The surface this binder covered was a patchwork of strands and loops, with exposed aromatic side chains set among charged ones. It belonged to a DUF1629 domain-containing protein from Bradyrhizobium septentrionale.

Here is the target: MHNDNQKAPKERKPKARKFYILNERFGERPADFEVENLAVLRGGQGALAPPKGRRGFPAYPEVPRVVIGKLGRKASPPRDFELFHSYWLVSDPLKRLFEELDPDAFVFLTCDVRLADGSAGPIYWLCDVVRVIEAFDQRTSDELRKHRYRGLLGNTSLVFDDEAIGSARVFCTPHAVNIFADQSVKDACKQAGIRGAMFTPCFKE

And here is the starting design, a 69-residue helical minibinder: MKAKDLIEEIEAAGLESAKDAEFALKKEYRHNKDKEVSKEEIKKLIDIVKKSDSDDAEDMIELLEEVLK

Backbone model:
């Protein structure tokens, strides 16, 4: 082939960033977490959730008391990442990793974590993602508004606006409550052996 | 519909009211992800969503009712 003599490097457009939906991996787990003082925290109303119309934590009258269900003497430790009401519970290693990766994306709330026998448990934090970005191109945004969230990930091709996202690694959007994370977050969690997180591609292979 | 597939649909919907349904479903089927979700369980999820204070609760209920068919 005559083209074997081409010495010029091929110019490449910058690769599009890869984003994932970050959520809890569904499956078996060593134990469940329960809120012991839910009635005090919510005044008897529902589950722990952000205040209507915003992210993050309301002003709770007490520290959330979280009880870890029975762990056998040889059971695996609880996972690092759990869906918990409308928030996440994250282990202390995962909290520190999130702070290293994207400190402005998250808020954390201290919990009083107890084992089933009442003794002090490992350190876990309530966690919410509070960075909201108009992160999609105009066509994607228009489609999402038009369809009232139907088919966000299943039927709508998502095109991210890299300029709007900038250096953010973790965010949500005004269009859905899903949390998006970039490749660096996925890779860091994998390298750290984080248990319980699932990263669902928002791109075709 | 298997539990894992319904969970994926709920997650993909992106609705604020989906969080309580997702949490309840994952807790119920954590040992049986390939089990078919019973109509009784779907009705329970609808009741949970009806008690939600979210503006999108009707959208989530519509999704769950379509699964009942």
């Amino acid at each position: 082939m005559h083209n074997d003599n081409q010495k010029a490097p091929k110019e490449r457009k910058p690769k599009a960033r890869k984003f994932y939906i970050l959520n809890e991996r569904f499956g078996e787990r060593p134990a469940d977490f329960e809120v012991e003082n839910l009635a005090v925290l919510r005044g008897g109303q529902g589950a722990l959730a952000p205040p209507k119309g915003r992210r993050g934590f309301p002003a709770y009258p007490e520290v959330p008391r979280v009880v870890i269900g029975k762990l056998g003497r040889k059971a695996s430790p609880p996972r690092d990442f759990e869906l918990f009401h409308s928030y996440w519970l994250v282990s202390d290693p995962l909290k520190r990793l999130f702070e290293e990766l994207d400190p402005d994306a998250f808020v954390f709330l201290t919990c009083d974590v107890r084992l089933a026998d009442g003794s002090a448990g490992p350190i876990y934090w309530l966690c919410d993602v509070v960075r909201v970005i108009e992160a999609f191109d105009q066509r994607t945004s228009d489609e999402l508004r038009k369809h009232r969230y139907r088919g966000l990930l299943g039927n709508t091709s998502l095109v991210f606006d890299d300029e709007a996202i900038g250096s953010a690694r973790v965010f949500c959007t005004p269009h859905a409550v899903n949390i998006f994370a970039d490749q660096s977050v996925k890779d860091a969690c994998k390298q750290a052996g984080i248990r319980g997180a699932m990263f669902t591609p928002c791109f075709k292979e | 519909m298997k539990a894992k597939d319904l969970i994926e649909e709920i997650e993909a919907a992106g609705l604020e009211s989906a969080k309580d349904a997702e949490f309840a479903l994952k807790k119920e089927y954590r040992h049986n992800k390939d089990k078919e979700v019973s109509k009784e369980e779907i009705k329970k999820l609808i009741d949970i969503v009806k008690k939600s204070d979210s503006d999108d609760a009707e959208d989530m209920i519509e999704l769950l009712e379509e699964v009942l068919k």

The structures and binding effects I'll describe, however plausible, were computed and never measured. Each variant was built on the best design so far, the incumbent, and compared with it.

## Variant 1

We began with E22Q+H31Y. Binder Glu22 hydrogen-bonded to target Asn23 and lay against Leu83, while binder His31 grazed target Glu28. The predicted outcome, relative to the starting design, was a loss. Gln22 kept only the Leu83 contact, and Tyr31 just brushed target Pro30. The missing hydrogen bond may have mattered, but either mutation could have been responsible.

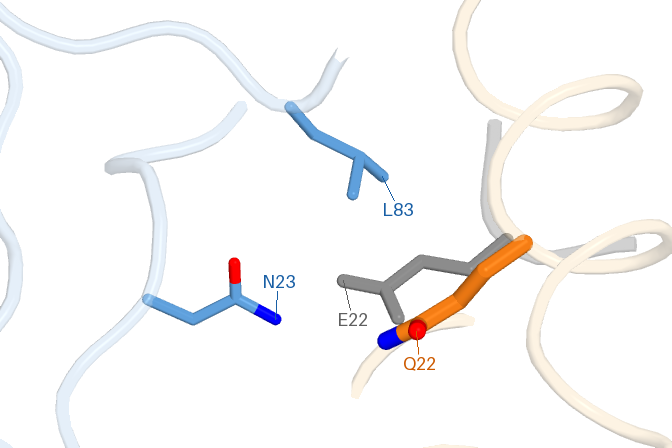
E22Q beside target Asn23 and Leu83, with the old side chain gray, the new one orange and target residues blue. In every panel, a dashed line is a polar contact in that particular model; only those that persist from model to model count as bonds in the text.

## Variant 2

Next came D20L+K33L+L63M. Binder Asp20 skimmed target Ala47 and Ser86, Lys33 rested on target Phe26, and Leu63 had no steady partner. By the model's reckoning, this variant was a stronger binder, and it became the incumbent. Leu20 settled against Ala47, Leu33 stayed on Phe26, and Met63 reached target Tyr149. Added nonpolar contact probably helped, though the three share the credit.

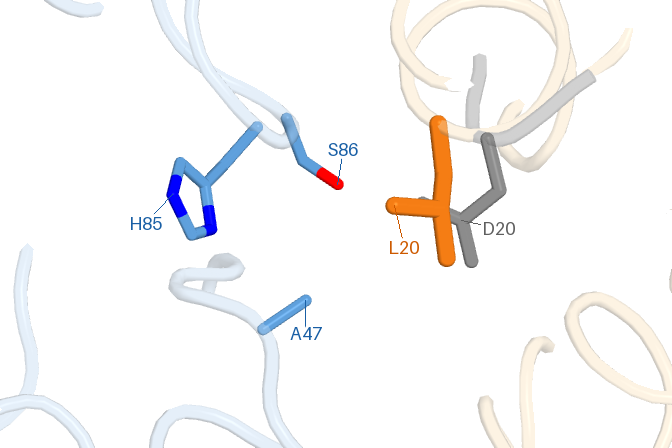
D20L with target Ala47, His85 and Ser86.

## Variant 3

In E22D+D53S, the binder's Glu22 had been hydrogen-bonded to target Asn23, and its Asp53 salt-bridged to target Lys52. Following these mutations, it was predicted to bind far more weakly. The pose changed, with Asp22 against target Phe26 and Ser53 unpartnered. Shortening one acid and removing another may have released the polar links that positioned the binder.

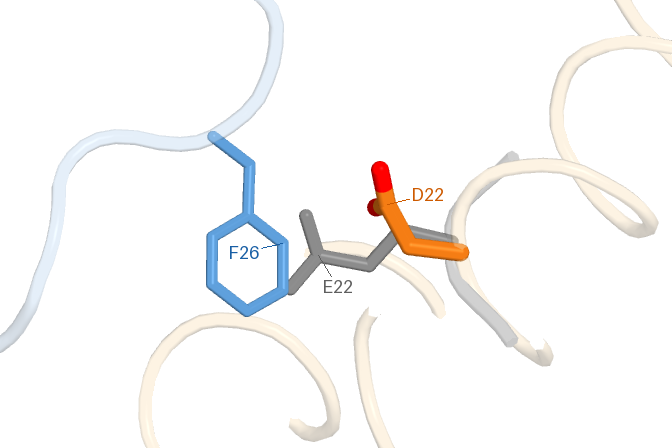
E22D near target Phe26, with the old binder laid onto the new pose.

## Variant 4

Then we had A12R+K19Y. Binder Ala12 shared a backbone hydrogen bond with target Leu152; binder Lys19 lay along target Leu83 and Ser86, near the like charge of Arg55. The complex was predicted to form far less readily. No reliable placement emerged, so I can only suggest that these larger side chains crowded the interface.

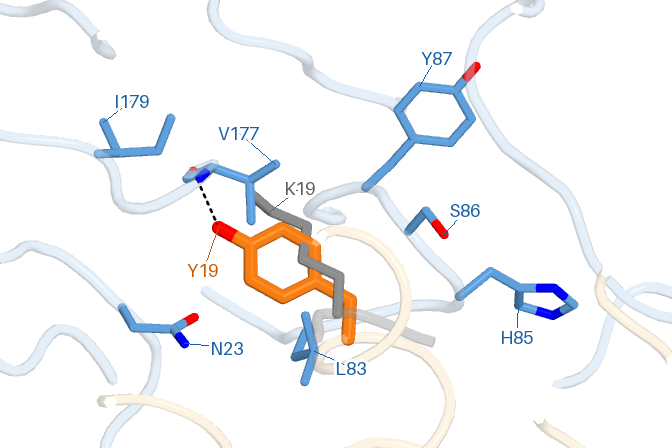
K19Y among target Asn23, Leu83, His85, Ser86, Tyr87, Val177 and Ile179.

## Variant 5

R30V+D53G replaced binder Arg30, which touched target Pro30 and paired with Asp32, and binder Asp53, the partner of target Lys52. Predicted affinity fell sharply. Neither new residue held a steady contact, and binder Lys26 lost its salt bridge to target Glu24. Giving up complementary charges was the likely cost.

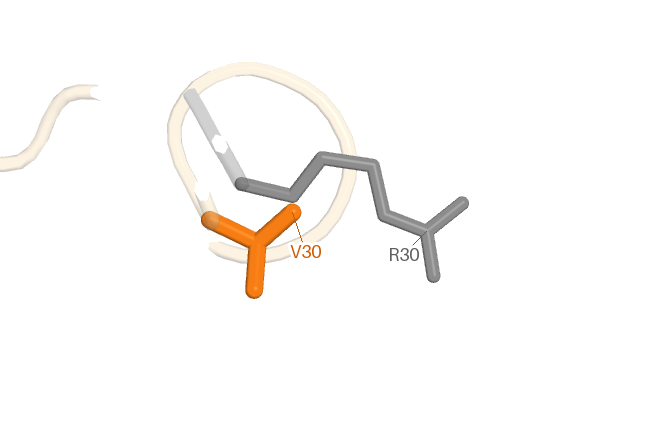
R30V, with the old binder laid onto the new pose and no target residue close enough to draw.

## Variant 6

Now consider E11L+K19I+E62H. Binder Glu11 hydrogen-bonded to target Asn23 and, through backbone, to Asn178. Binder Lys19 leaned on target Leu83 and Ser86, and binder Glu62 hydrogen-bonded to target Tyr149. The computed outcome was a large loss. The binder could not be placed with confidence, which left no contacts to interpret, although leucine's side chain cannot hydrogen-bond as glutamate's did.

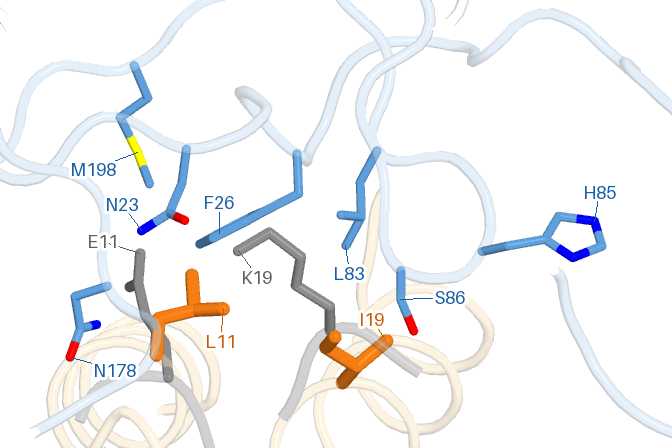
K19I and E11L with target Asn23, Phe26, Leu83, His85, Ser86, Asn178 and Met198.

## Variant 7

In I7N+L33F+K50Y, binder Ile7 and Leu33 had both touched target Phe26, while binder Lys50 had no regular contact. The model judged this a weaker binder than the incumbent. Asn7 still met Phe26, Phe33 spread across target Phe26, Gly27 and Glu28, and Tyr50 found no partner. Perhaps a polar amide suited the aromatic ring less well than isoleucine had.

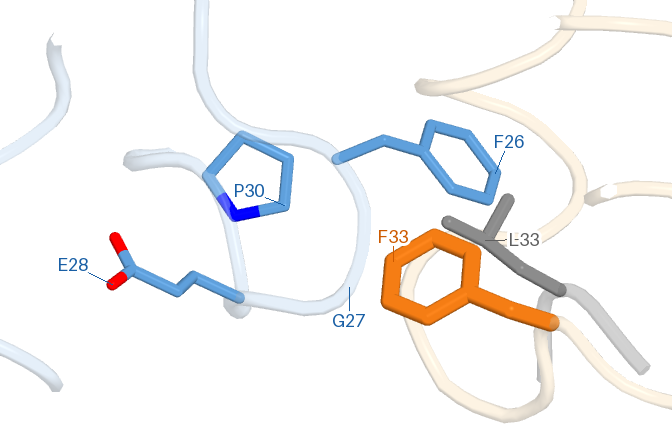
L33F with target Phe26, Gly27, Glu28 and Pro30.

## Variant 8

E11Q+A13S+L20Q changed binder Glu11, bonded to target Asn23 and Asn178, along with Ala13, on target Tyr149, and Leu20, on target Ala47. Afterward, the modelled binding was much weaker. Ser13 and Gln20 kept their neighbors, and Gln20 added a hydrogen bond to target Ser86. But Gln11 retained only the backbone link to Asn178, and binder Glu22 also lost its bond to Asn23. I suspect that leaving Asn23 unpartnered was costly.

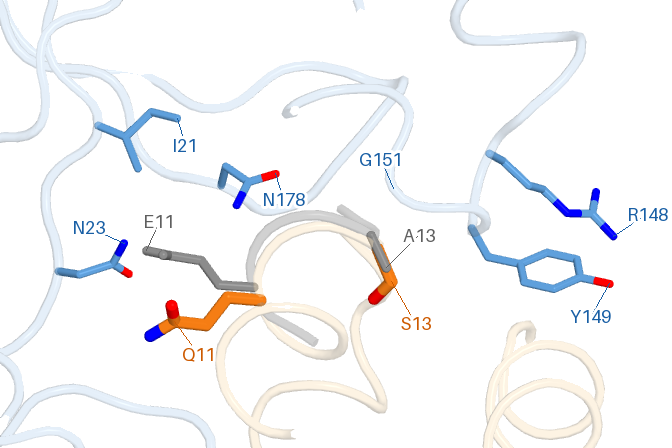
E11Q and A13S with target Ile21, Asn23, Arg148, Tyr149, Gly151 and Asn178.

## Variant 9

For K51E+M63L, binder Lys51 had only grazed target Gln45, and Met63 lay on target Tyr149. The complex was expected to form about as readily, and the incumbent stayed. Glu51 brushed target Gly46, and Leu63 still reached Tyr149, though binder Glu62 lost its hydrogen bond there. Apparently position 51 was peripheral, and either nonpolar side chain could serve at 63.

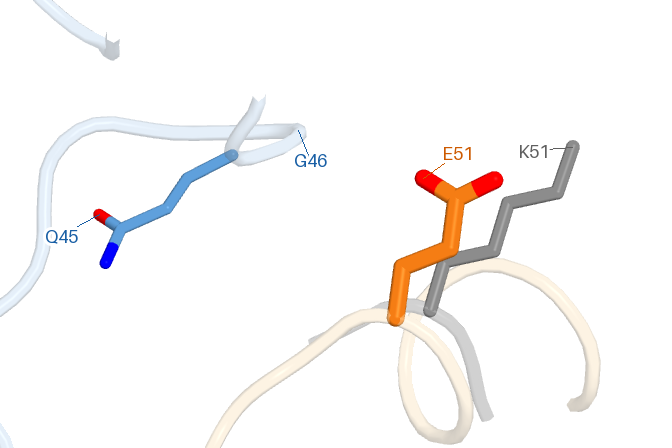
K51E near target Gln45 and Gly46.

## Variant 10

R30D+D59Y+M63Y involved binder Arg30, paired with target Asp32; binder Asp59, lightly touching target Arg148 and Tyr149; and binder Met63, on that same tyrosine. Predicted affinity dropped steeply. No dependable arrangement came out. Asp30 would plausibly have repelled Asp32, and the new tyrosines may have been too bulky.

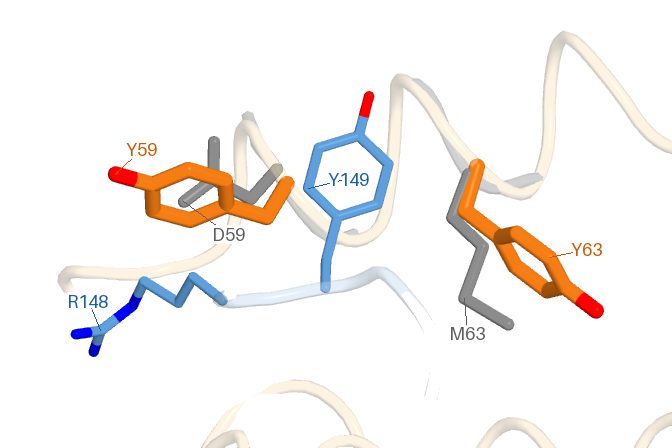
D59Y and M63Y near target Arg148 and Tyr149, with the variant laid onto the earlier design's pose.

## Variant 11

A13S+E22Q revisited binder Ala13, against target Tyr149, and binder Glu22, hydrogen-bonded to target Asn23. The predicted outcome was a gain, making this the new incumbent. Ser13 stayed on Tyr149, while Gln22 kept the Asn23 bond and added contact with target Phe26. Notice that both mutations had appeared in losing variants. Gln22 had lacked that bond in variant 1, so its value probably depended on its surroundings.

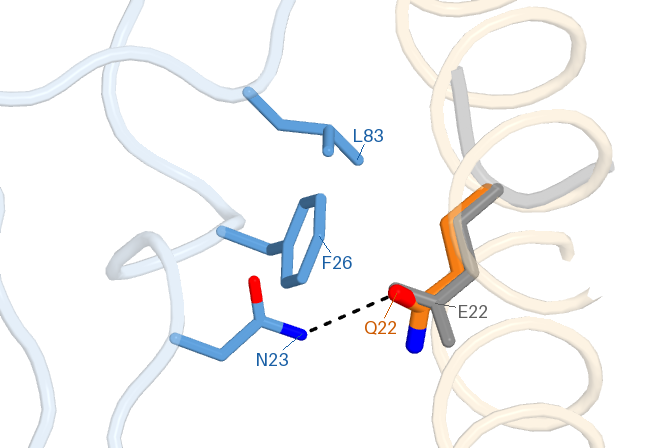
E22Q with target Asn23, Phe26 and Leu83.

## Variant 12

Next was G14L+Q22M+K27L. Binder Gly14 shared a backbone hydrogen bond with target Val177, Gln22 engaged target Asn23 and Phe26, and Lys27 paired with target Glu34. By the model's reckoning, this was a far weaker binder. Leu14 touched target Leu144, Leu153 and Ala176 but gave up the backbone bond, Met22 merely skimmed Asn23 and Leu83, and Leu27 had no lasting partner. New nonpolar contact apparently could not repay the lost polar links.

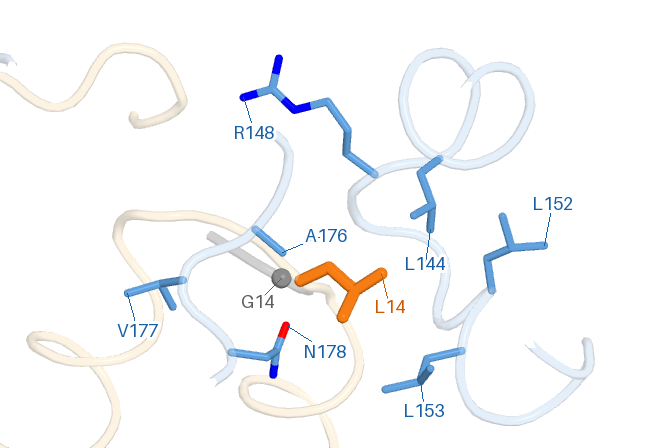
G14L among target Leu144, Arg148, Leu152, Leu153, Ala176, Val177 and Asn178.

## Variant 13

Before E11G+S13A+L33K, binder Glu11 lay against target Ile21 and bonded to Asn23 and Asn178. Binder Ser13 touched target Tyr149, and Leu33 covered target Phe26 and Gly27. With these mutations, the design was predicted to bind more weakly. Ala13 kept its contact, but Gly11 held only the backbone bond and Lys33 only Gly27. Binder Gln22 also lost its bond to Asn23, again suggesting that this asparagine needed partners.

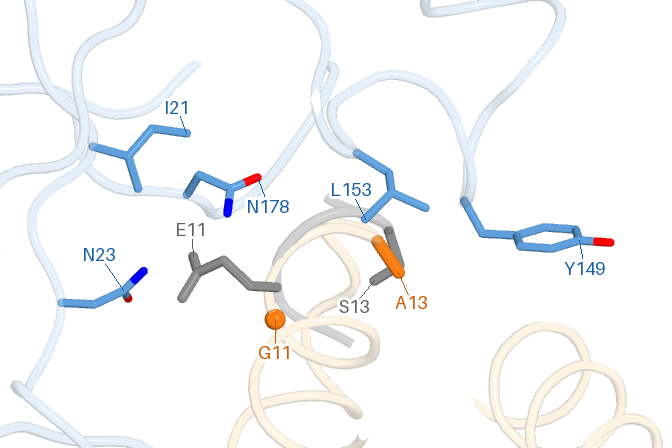
E11G and S13A with target Ile21, Asn23, Tyr149, Leu153 and Asn178.

## Variant 14

I7L+K19A+L33F altered binder Ile7, on target Phe26; Lys19, along target Leu83, Ser86 and Trp88; and Leu33, on target Phe26 and Gly27. The modelled complex formed about as readily, so the incumbent remained. Leu7 kept Phe26, Phe33 moved to Gly27 and target Pro30, and Ala19 made only glancing contacts. Removing the lysine's repulsion with target Arg55 may have offset the lost packing.

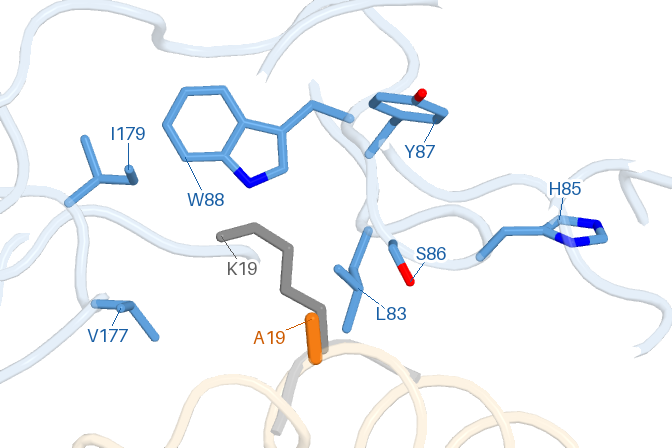
K19A with target Leu83, His85, Ser86, Tyr87, Trp88, Val177 and Ile179.

## Variant 15

E11N+L33E+D53E changed binder Glu11, at target Ile21, Asn23 and Asn178; Leu33, at target Phe26 and Gly27; and Asp53, paired with target Lys52. Computed affinity fell a long way. Asn11 preserved the hydrogen bonds but no longer reached Ile21, Glu33 put a charge against Phe26, and Glu53 left Lys52 to graze target Gln45. Any of these could have hurt.

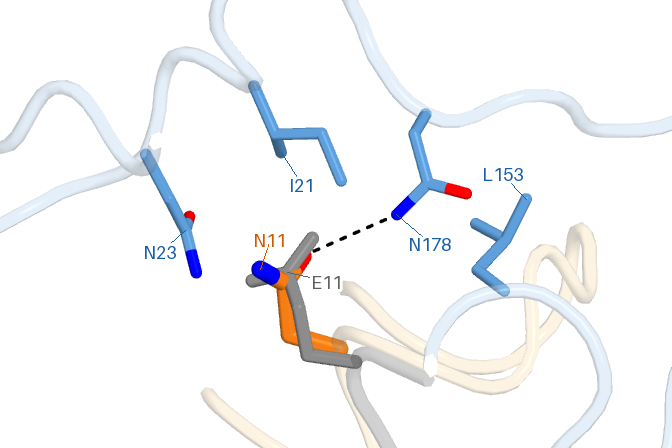
E11N with target Ile21, Asn23, Leu153 and Asn178.

## What the target asked for

The best design overall was variant 11, carrying A13S+D20L+E22Q+K33L+L63M. It was predicted to bind far better than the start, with a confidently modelled interface.

Here is its sequence: MKAKDLIEEIEASGLESAKLAQFALKKEYRHNLDKEVSKEEIKKLIDIVKKSDSDDAEDMIEMLEEVLK

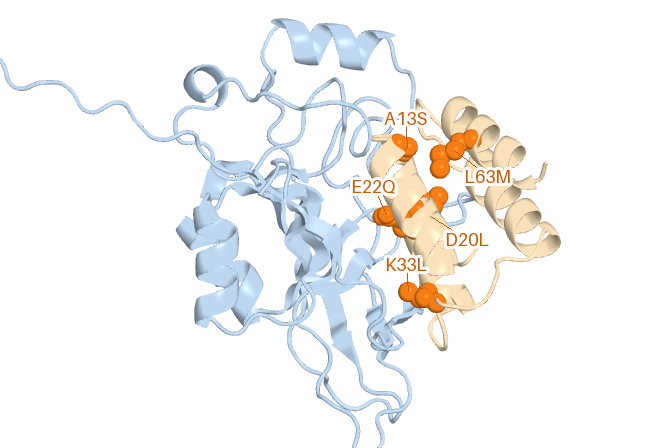
The final complex, with the target pale blue, the binder pale orange and side chains that differ from the start as orange spheres.

So what did the predictions favor? Mutations always came in groups, so these are inferences. At target Asn23 and Asn178, they favored binder Glu11, with Gln22 also bonding to Asn23; every variant that replaced Glu11 fared worse. Nearby, binder Gly14 let the backbone meet target Val177.

Around target Phe26, they favored nonpolar side chains at binder positions 7 and 33, and at target Tyr149, methionine or leucine at 63. Binder Phe23 covered target Leu83, Phe84 and His85, although it was never varied.

Complementary charges completed the interface: binder Lys26 with target Glu24 and Glu82, Lys27 with Glu34, Arg30 with Asp32, Asp53 and Asp55 with Lys52, and Asp59 and Glu62 with Arg148. Binder positions 19 and 51 had some latitude, accepting alanine and glutamate respectively.

The predictions argued against added bulk at binder positions 12 and 14, against tyrosine or isoleucine at 19, against replacing Arg30 or Asp53, and against trading well-placed hydrogen bonds and salt bridges for nonpolar surface.